# Mutations in a minibinder against a minor capsid protein

The target was the minor capsid protein of Hominifimenecus microfluidus.

Target sequence: MRANSRIRINNGRLRQLTQASIRALEQTAEALHTEEVQAQVMPFDTGNLQNDSTFVDTEQSSKGTVSLVNATPYARRLYYHPEYEFQKDENPNAGAAWHEPWMAGGKKQKFAKNAFKEFYRREAGV

Starting binder: DDDSGNLYLFLQRGLVKNKDGSLELRLRLVQADKKEPEKKVIKKVKKEEEKDEDADYNVFLIKN

In silico complex, binder last:
Amino acid sequence: MRANSRIRINNGRLRQLTQASIRALEQTAEALHTEEVQAQVMPFDTGNLQNDSTFVDTEQSSKGTVSLVNATPYARRLYYHPEYEFQKDENPNAGAAWHEPWMAGGKKQKFAKNAFKEFYRREAGV
Amino acid sequence: DDDSGNLYLFLQRGLVKNKDGSLELRLRLVQADKKEPEKKVIKKVKKEEEKDEDADYNVFLIKN
Repeated sequence: MRANSRIRINNGRLRQLTQASIRALEQTAEALHTEEVQAQVMPFDTGNLQNDSTFVDTEQSSKGTVSLVNATPYARRLYYHPEYEFQKDENPNAGAAWHEPWMAGGKKQKFAKNAFKEFYRREAGV
Repeated sequence: DDDSGNLYLFLQRGLVKNKDGSLELRLRLVQADKKEPEKKVIKKVKKEEEKDEDADYNVFLIKN
């Protein structure tokens, strides 16, 4: 009477894909971290934001969520204020909105998807 | 043994603005049964209370 059979299809295979996808997700976040550091787009005065307080948080990766964290109490303020005066001695491209190029609509919006697909392909053996 | 094209993984990216002043670029995997989820089946997602701040439509758009 009730059609619950679709819930049971291939639980074992779904688990395999989840493991590979989790590893690929973590690798993608690390690649984004590296990309943004190499692009020199983050505000940089003493390095406290970019070097000391930016990291990949994998605590929820088993649930399919990974974050690239900017953990200072001022990160949000800097992100939304492009009129601020940013030092460019260390990061010539420092400015607000430093994640934007890698988000939807950005110049590098395909990077994360392409990296994830490649990492996933390697992890899943396909 | 079978690839089963019935399962698609999408990578969502979102900006999370935390109340303590920190910021996260959050990557989330989403499973879907279809390759392109049309809005025909709109899931009612249980709302999180502090979701108001991420809908800023401060889009990062550049003319290219």

All structures and binding effects were computed rather than measured, and may be mistaken.

## L23->I/L27->I

The L23->I/L27->I variant was predicted to bind about as well as the starting design, which remained the incumbent. Both isoleucines, which suit strands, preserved backbone hydrogen bonds to target N70 and V66. Binder I23 also reached target A75 and R76, while I27 left target T28 for V66.

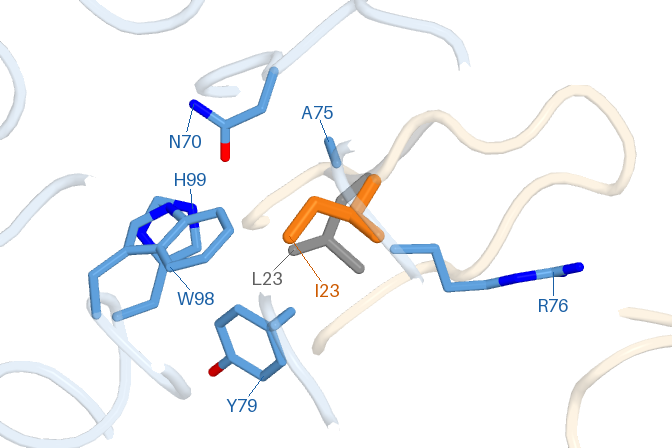
L23->I near target R76, Y79 and W98, with the old side chain gray, the new one orange and target residues blue. In every panel, a dashed line is a polar contact in that particular model; the discussion ignores those that don't recur across predictions.

## E24->A/L25->R/R26->L/L61->F

This variant was a worse predicted binder than the incumbent. The binder adopted another pose, losing the hydrogen bond from E24 to target S67 and the contacts of its L25 with target H99 and M103. Charged arginine may have been unwelcome in that largely nonpolar site.

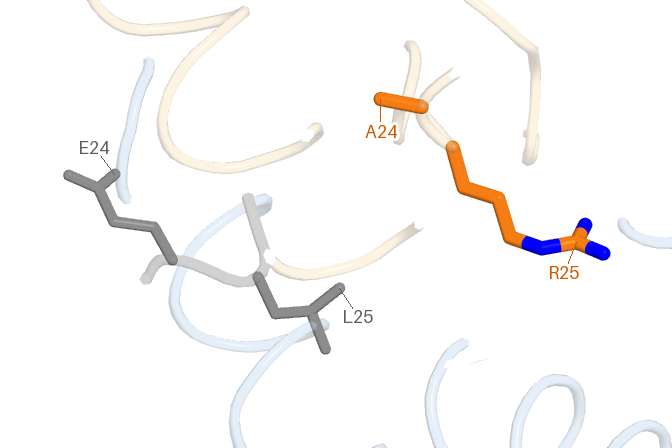
L25->R and E24->A, with the old binder superimposed on the new pose.

## L11->R/L15->S/L23->S/L29->G

Predicted engagement of the target waned sharply, and no reliable complex emerged. The leucines had covered target residues including A112, Y79, W98 and F116. Polar replacements and glycine probably removed too much hydrophobic surface.

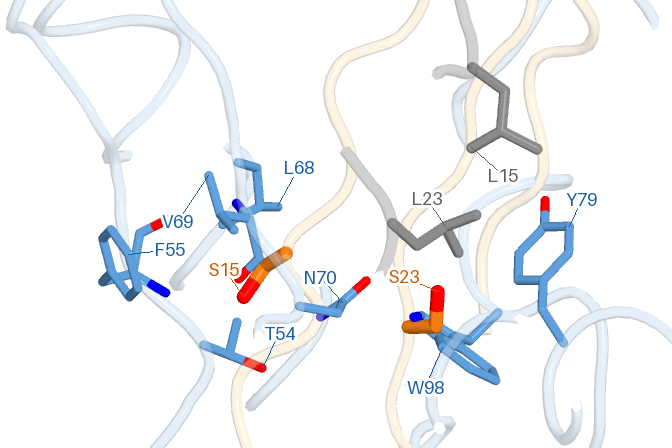
L23->S and L15->S placed on the earlier pose, near target N70, Y79 and W98.

## L15->P

L15->P greatly helped predicted binding and was carried forward. Proline kept this loop against target Y79 but gave up target H99. The pose shifted: binder L7 met target F116 and Y120, L9 replaced L11 at target A112, and binder R13 left target W102 and M103. Proline's constrained backbone may have favored this placement of the first strand.

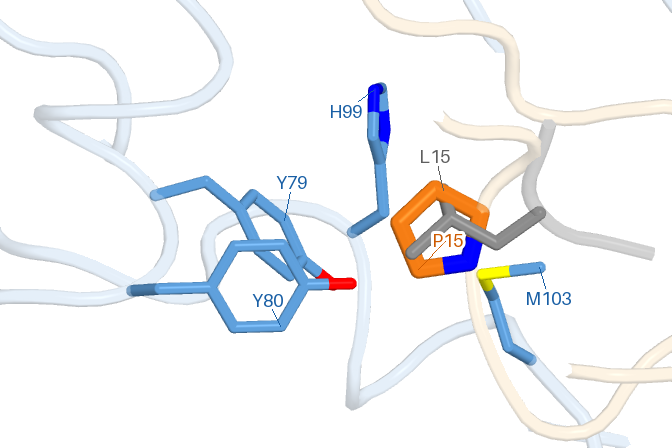
L15->P near target Y79, Y80, H99 and M103.

## K17->I/L23->I/R28->Y/N58->S

This variant was predicted to bind better and became the incumbent. Binder I17 still lay against target R76 and Y80, but without lysine's positive charge beside the arginine, plausibly relieving repulsion. Binder Y28 settled against target T65, while I23 and S58 largely preserved earlier contacts. No single mutation could be credited.

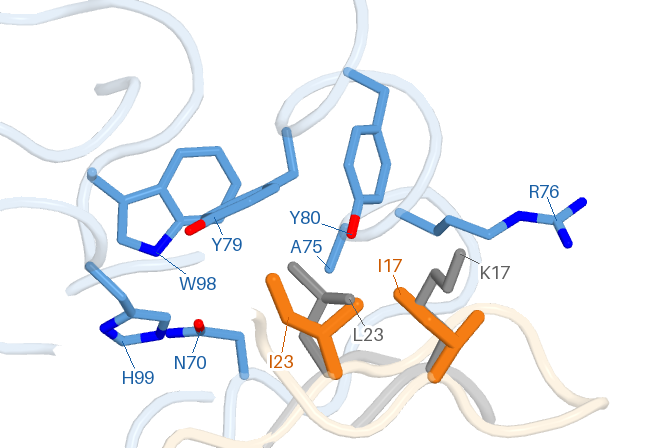
L23->I and K17->I near target R76, Y79, Y80 and W98.

## P15->I/I17->K/Y28->R/S58->N

The modelled variant was a far worse binder than the incumbent. In a different pose, binder positions 15, 17 and 28 lost their hold on target Y79, R76, Y80 and T65. Removing the proline probably contributed, although three reversions accompanied it.

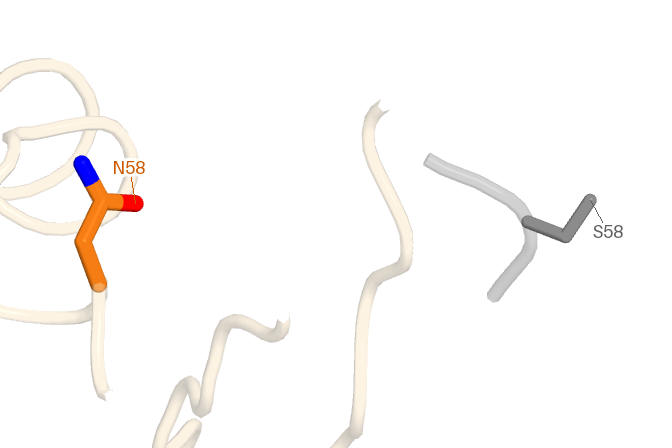
S58->N, with the old binder superimposed on the new pose.

## L9->I/E24->Y/L29->I/A32->V

Computed engagement fell steeply. Binder position 9 left target A112 and K113, position 24 lost its hydrogen bond to target S67, and position 29 no longer reached target L17. As the pose shifted, binder L7 left target F116 and Y120 while Y8 and F10 made new contacts, suggesting a less favorable seating of the first strand.

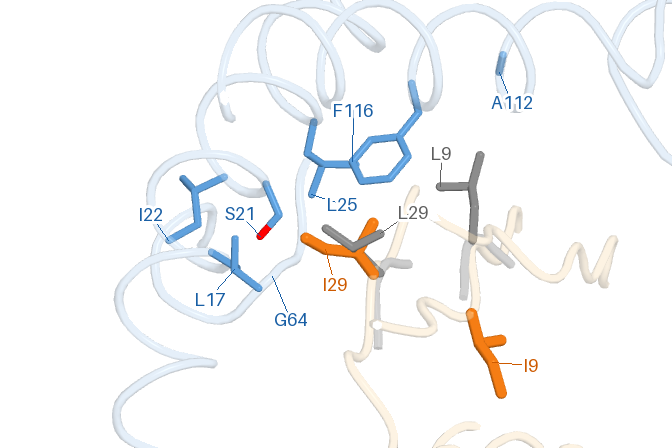
L29->I and L9->I near target L17, S21, A112 and F116.

## D52->E

D52->E was neutral for predicted binding and was not retained. Neither acidic side chain made lasting contact from this loop. The salt bridge between binder D3 and target R15 disappeared, suggesting that it mattered little.

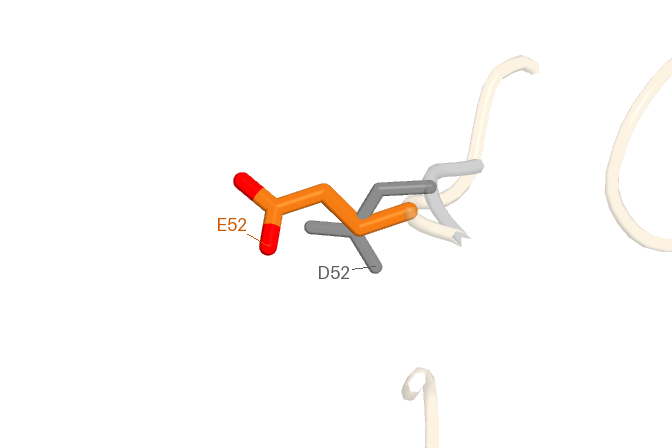
D52->E, with no target residue close enough to show.

## L9->M/L25->M/Y28->D/K63->R

This variant was predicted to bind far worse. The complex rearranged, with binder M9 taking over position 25's backbone pairing with target L68 and its contacts with target L32, H99 and M103. Binder positions 28 and 63 disengaged. Keeping positions 9 and 25 hydrophobic was not enough to hold the pose.

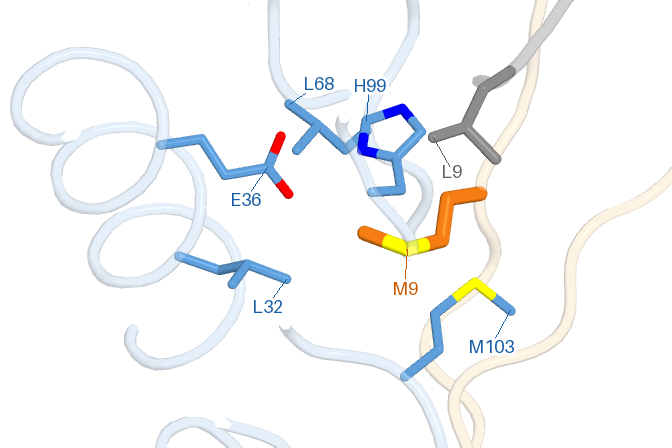
L9->M near target L32, L68, H99 and M103, with the old binder superimposed on the new pose.

## D1->A/E24->L/L29->M/Q31->V

This design was a much worse predicted binder than the incumbent. Binder M29 additionally reached target I22, and V31 reached target L17. However, binder L24 could not reproduce glutamate's hydrogen bond to target S67, and L11 left target A104 and Q109. These losses may have outweighed the added nonpolar contact.

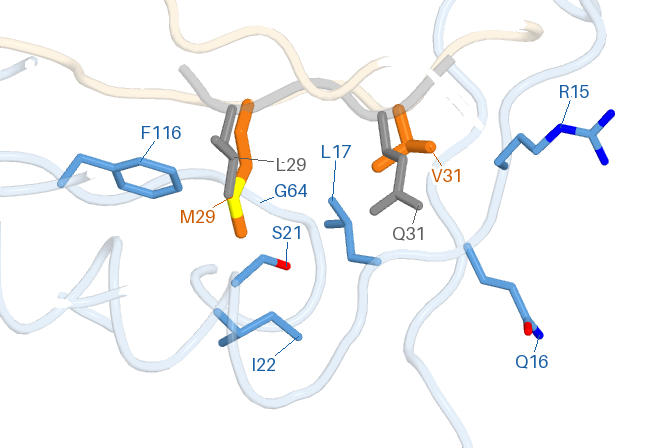
L29->M and Q31->V near target R15, L17, I22 and F116.

## L7->E/I23->L/K47->E/I62->V

Modelled engagement weakened greatly. Binder L23 and V62 kept most earlier contacts, and position 47 stayed off the interface. Position 7, however, lost target F116 and Y120 as the pose shifted. Glutamate's poor match to that aromatic surface was the likeliest cause, though it was not tested alone.

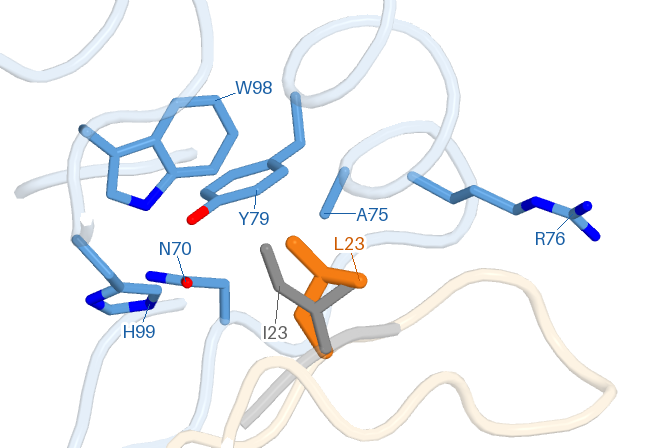
I23->L near target N70, R76, Y79 and W98.

## P15->S/I23->K

P15->S/I23->K severely hindered predicted binding. The binder moved to another pose in which neither position held the target. Serine presumably loosened the loop, while lysine brought positive charge to a site lined by target Y79, W98 and R76.

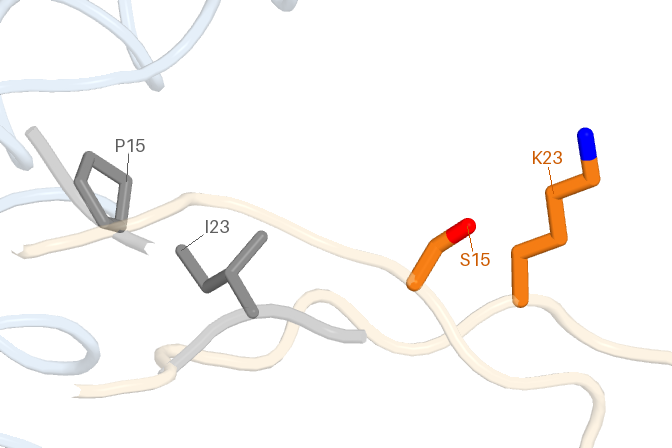
I23->K and P15->S, with the old binder superimposed on the new pose.

## K63->P

The K63->P variant was expected to bind far worse. Lysine had rested against target Y120, whereas proline only grazed target K117, which binder I62 no longer contacted. Binder Q31 also lost packing against target R15. Here proline may have both removed a useful long side chain and distorted the terminal loop.

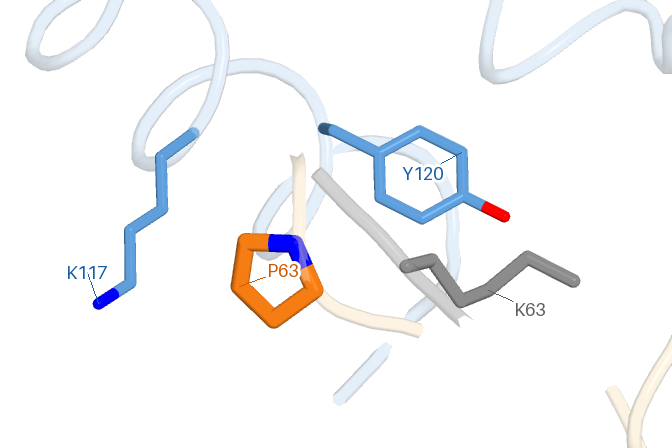
K63->P near target K117 and Y120.

## Q31->V

Alone, Q31->V gave a worse predicted binder than the incumbent. Glutamine had paired through its backbone with target R15; valine lay against target R76 and Y80 in a different pose. Valine had preserved the pairing in D1->A/E24->L/L29->M/Q31->V, so local contacts did not readily explain the move.

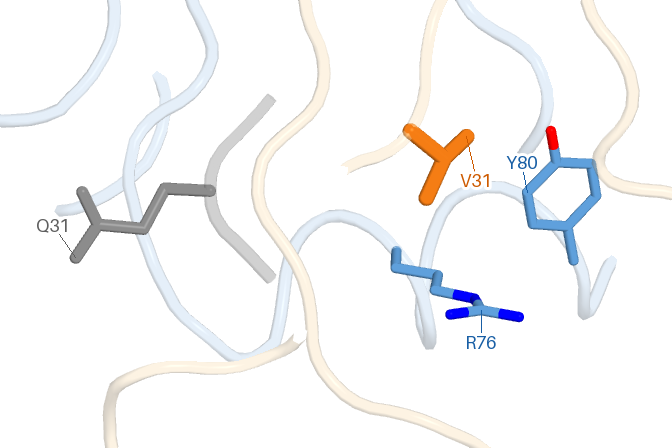
Q31->V near target R76 and Y80, with the old binder superimposed on the new pose.

## Q12->R/E49->N

Predicted engagement intensified, and this design became the incumbent. Binder R12 kept the backbone hydrogen bond to target A104, N49 in the helix only brushed target T65, and L11 gained target M103. Both mutations made the binder's net charge more positive, but the small contact changes did not clearly explain the gain.

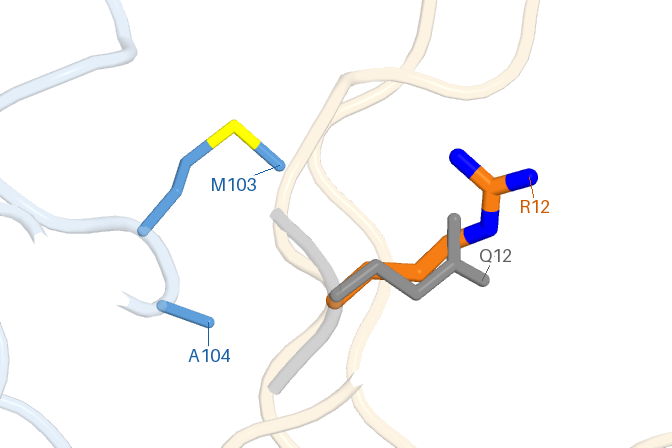
Q12->R near target M103 and A104.

## I23->E/L29->A/V41->I/S58->F

This variant was predicted to bind far worse, with no dependable pose. Glutamate put charge where binder I23 had met target Y79 and W98, and alanine was probably too short to span target L17, L25 and F116. Phenylalanine also lacked serine's hydroxyl for bonding to target Q109.

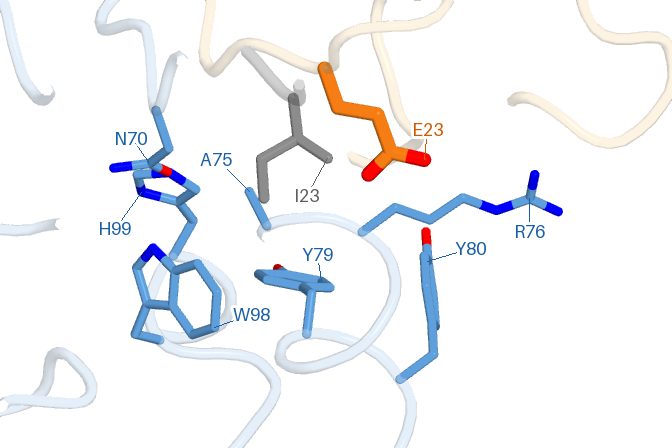
I23->E placed on the earlier pose, near target R76, Y79 and W98.

## L9->V/R12->H/P15->H/K44->F

The computed variant was a far poorer binder than the incumbent. Binder H15 still touched target Y79, but the pose shifted: positions 7 and 9 left the target helix spanning A112 to Y120, and position 44 left target L14. This was consistent with proline acting through loop shape, although the shorter V9 could also have contributed.

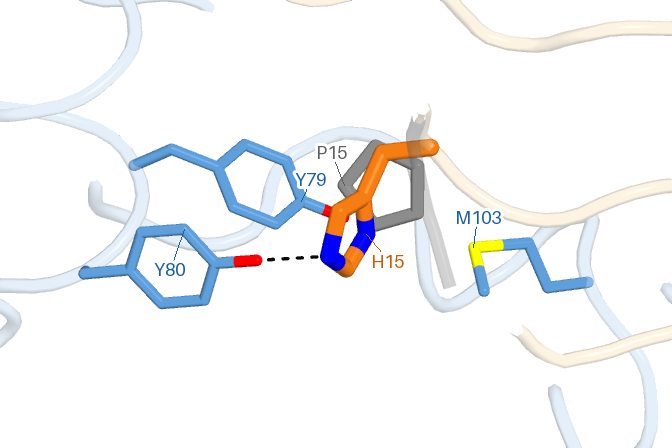
P15->H near target Y79, Y80 and M103.

## D20->N/L27->F/E48->Q/I62->T

These mutations strongly hindered predicted binding. Binder F27 kept target L32 and V66 but lost target L25 in a shifted pose, while T62 abandoned target F116 and K117 for E85 and Q87. Extra bulk at position 27, polarity at 62, or both may have been responsible.

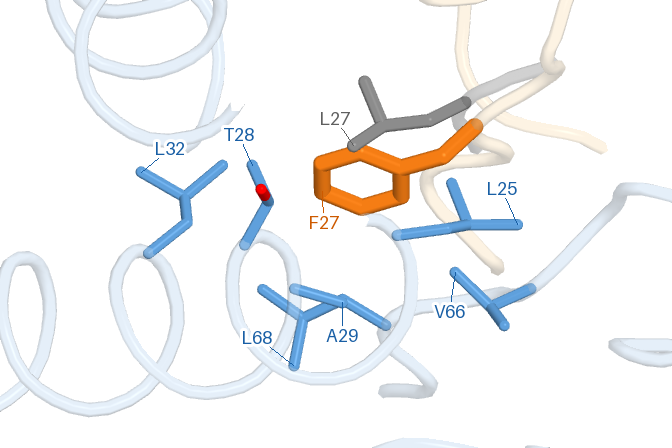
L27->F near target L25, A29, L32 and V66.

## What the predictions favored

The best design carried Q12->R/L15->P/K17->I/L23->I/R28->Y/E49->N/N58->S and was predicted to bind far better than the start.

Final binder: DDDSGNLYLFLRRGPVINKDGSIELRLYLVQADKKEPEKKVIKKVKKENEKDEDADYSVFLIKN

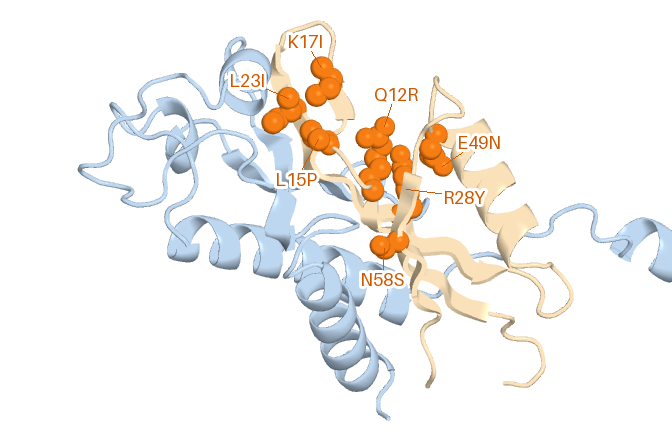
The final complex, with the target pale blue, the binder pale orange and mutated side chains as orange spheres.

The predictions favored a binder strand whose positions 23, 25, 27 and 29 paired through the backbone with target N70, L68, V66 and G64. These positions suited aliphatic side chains: isoleucine or leucine at 23 and 27, and leucine at 25 and 29. Binder E24 added a hydrogen bond to target S67, and Q31 extended the pairing to target R15.

Around that strand, the models favored proline at binder position 15, the only gain traced to a single mutation, and probably an uncharged, hydrophobic residue at 17 beside target R76. Binder L7, L9, F60, I62 and K63 covered the target helix from Q109 to Y120, mostly with nonpolar side chains.

The predictions argued directly against proline at binder position 63 and valine at 31. Less certainly, because the mutations came in groups, they argued against charge at 7, 23 or 25, small residues at 29, an aromatic ring at 27, and replacing L9, P15 or E24.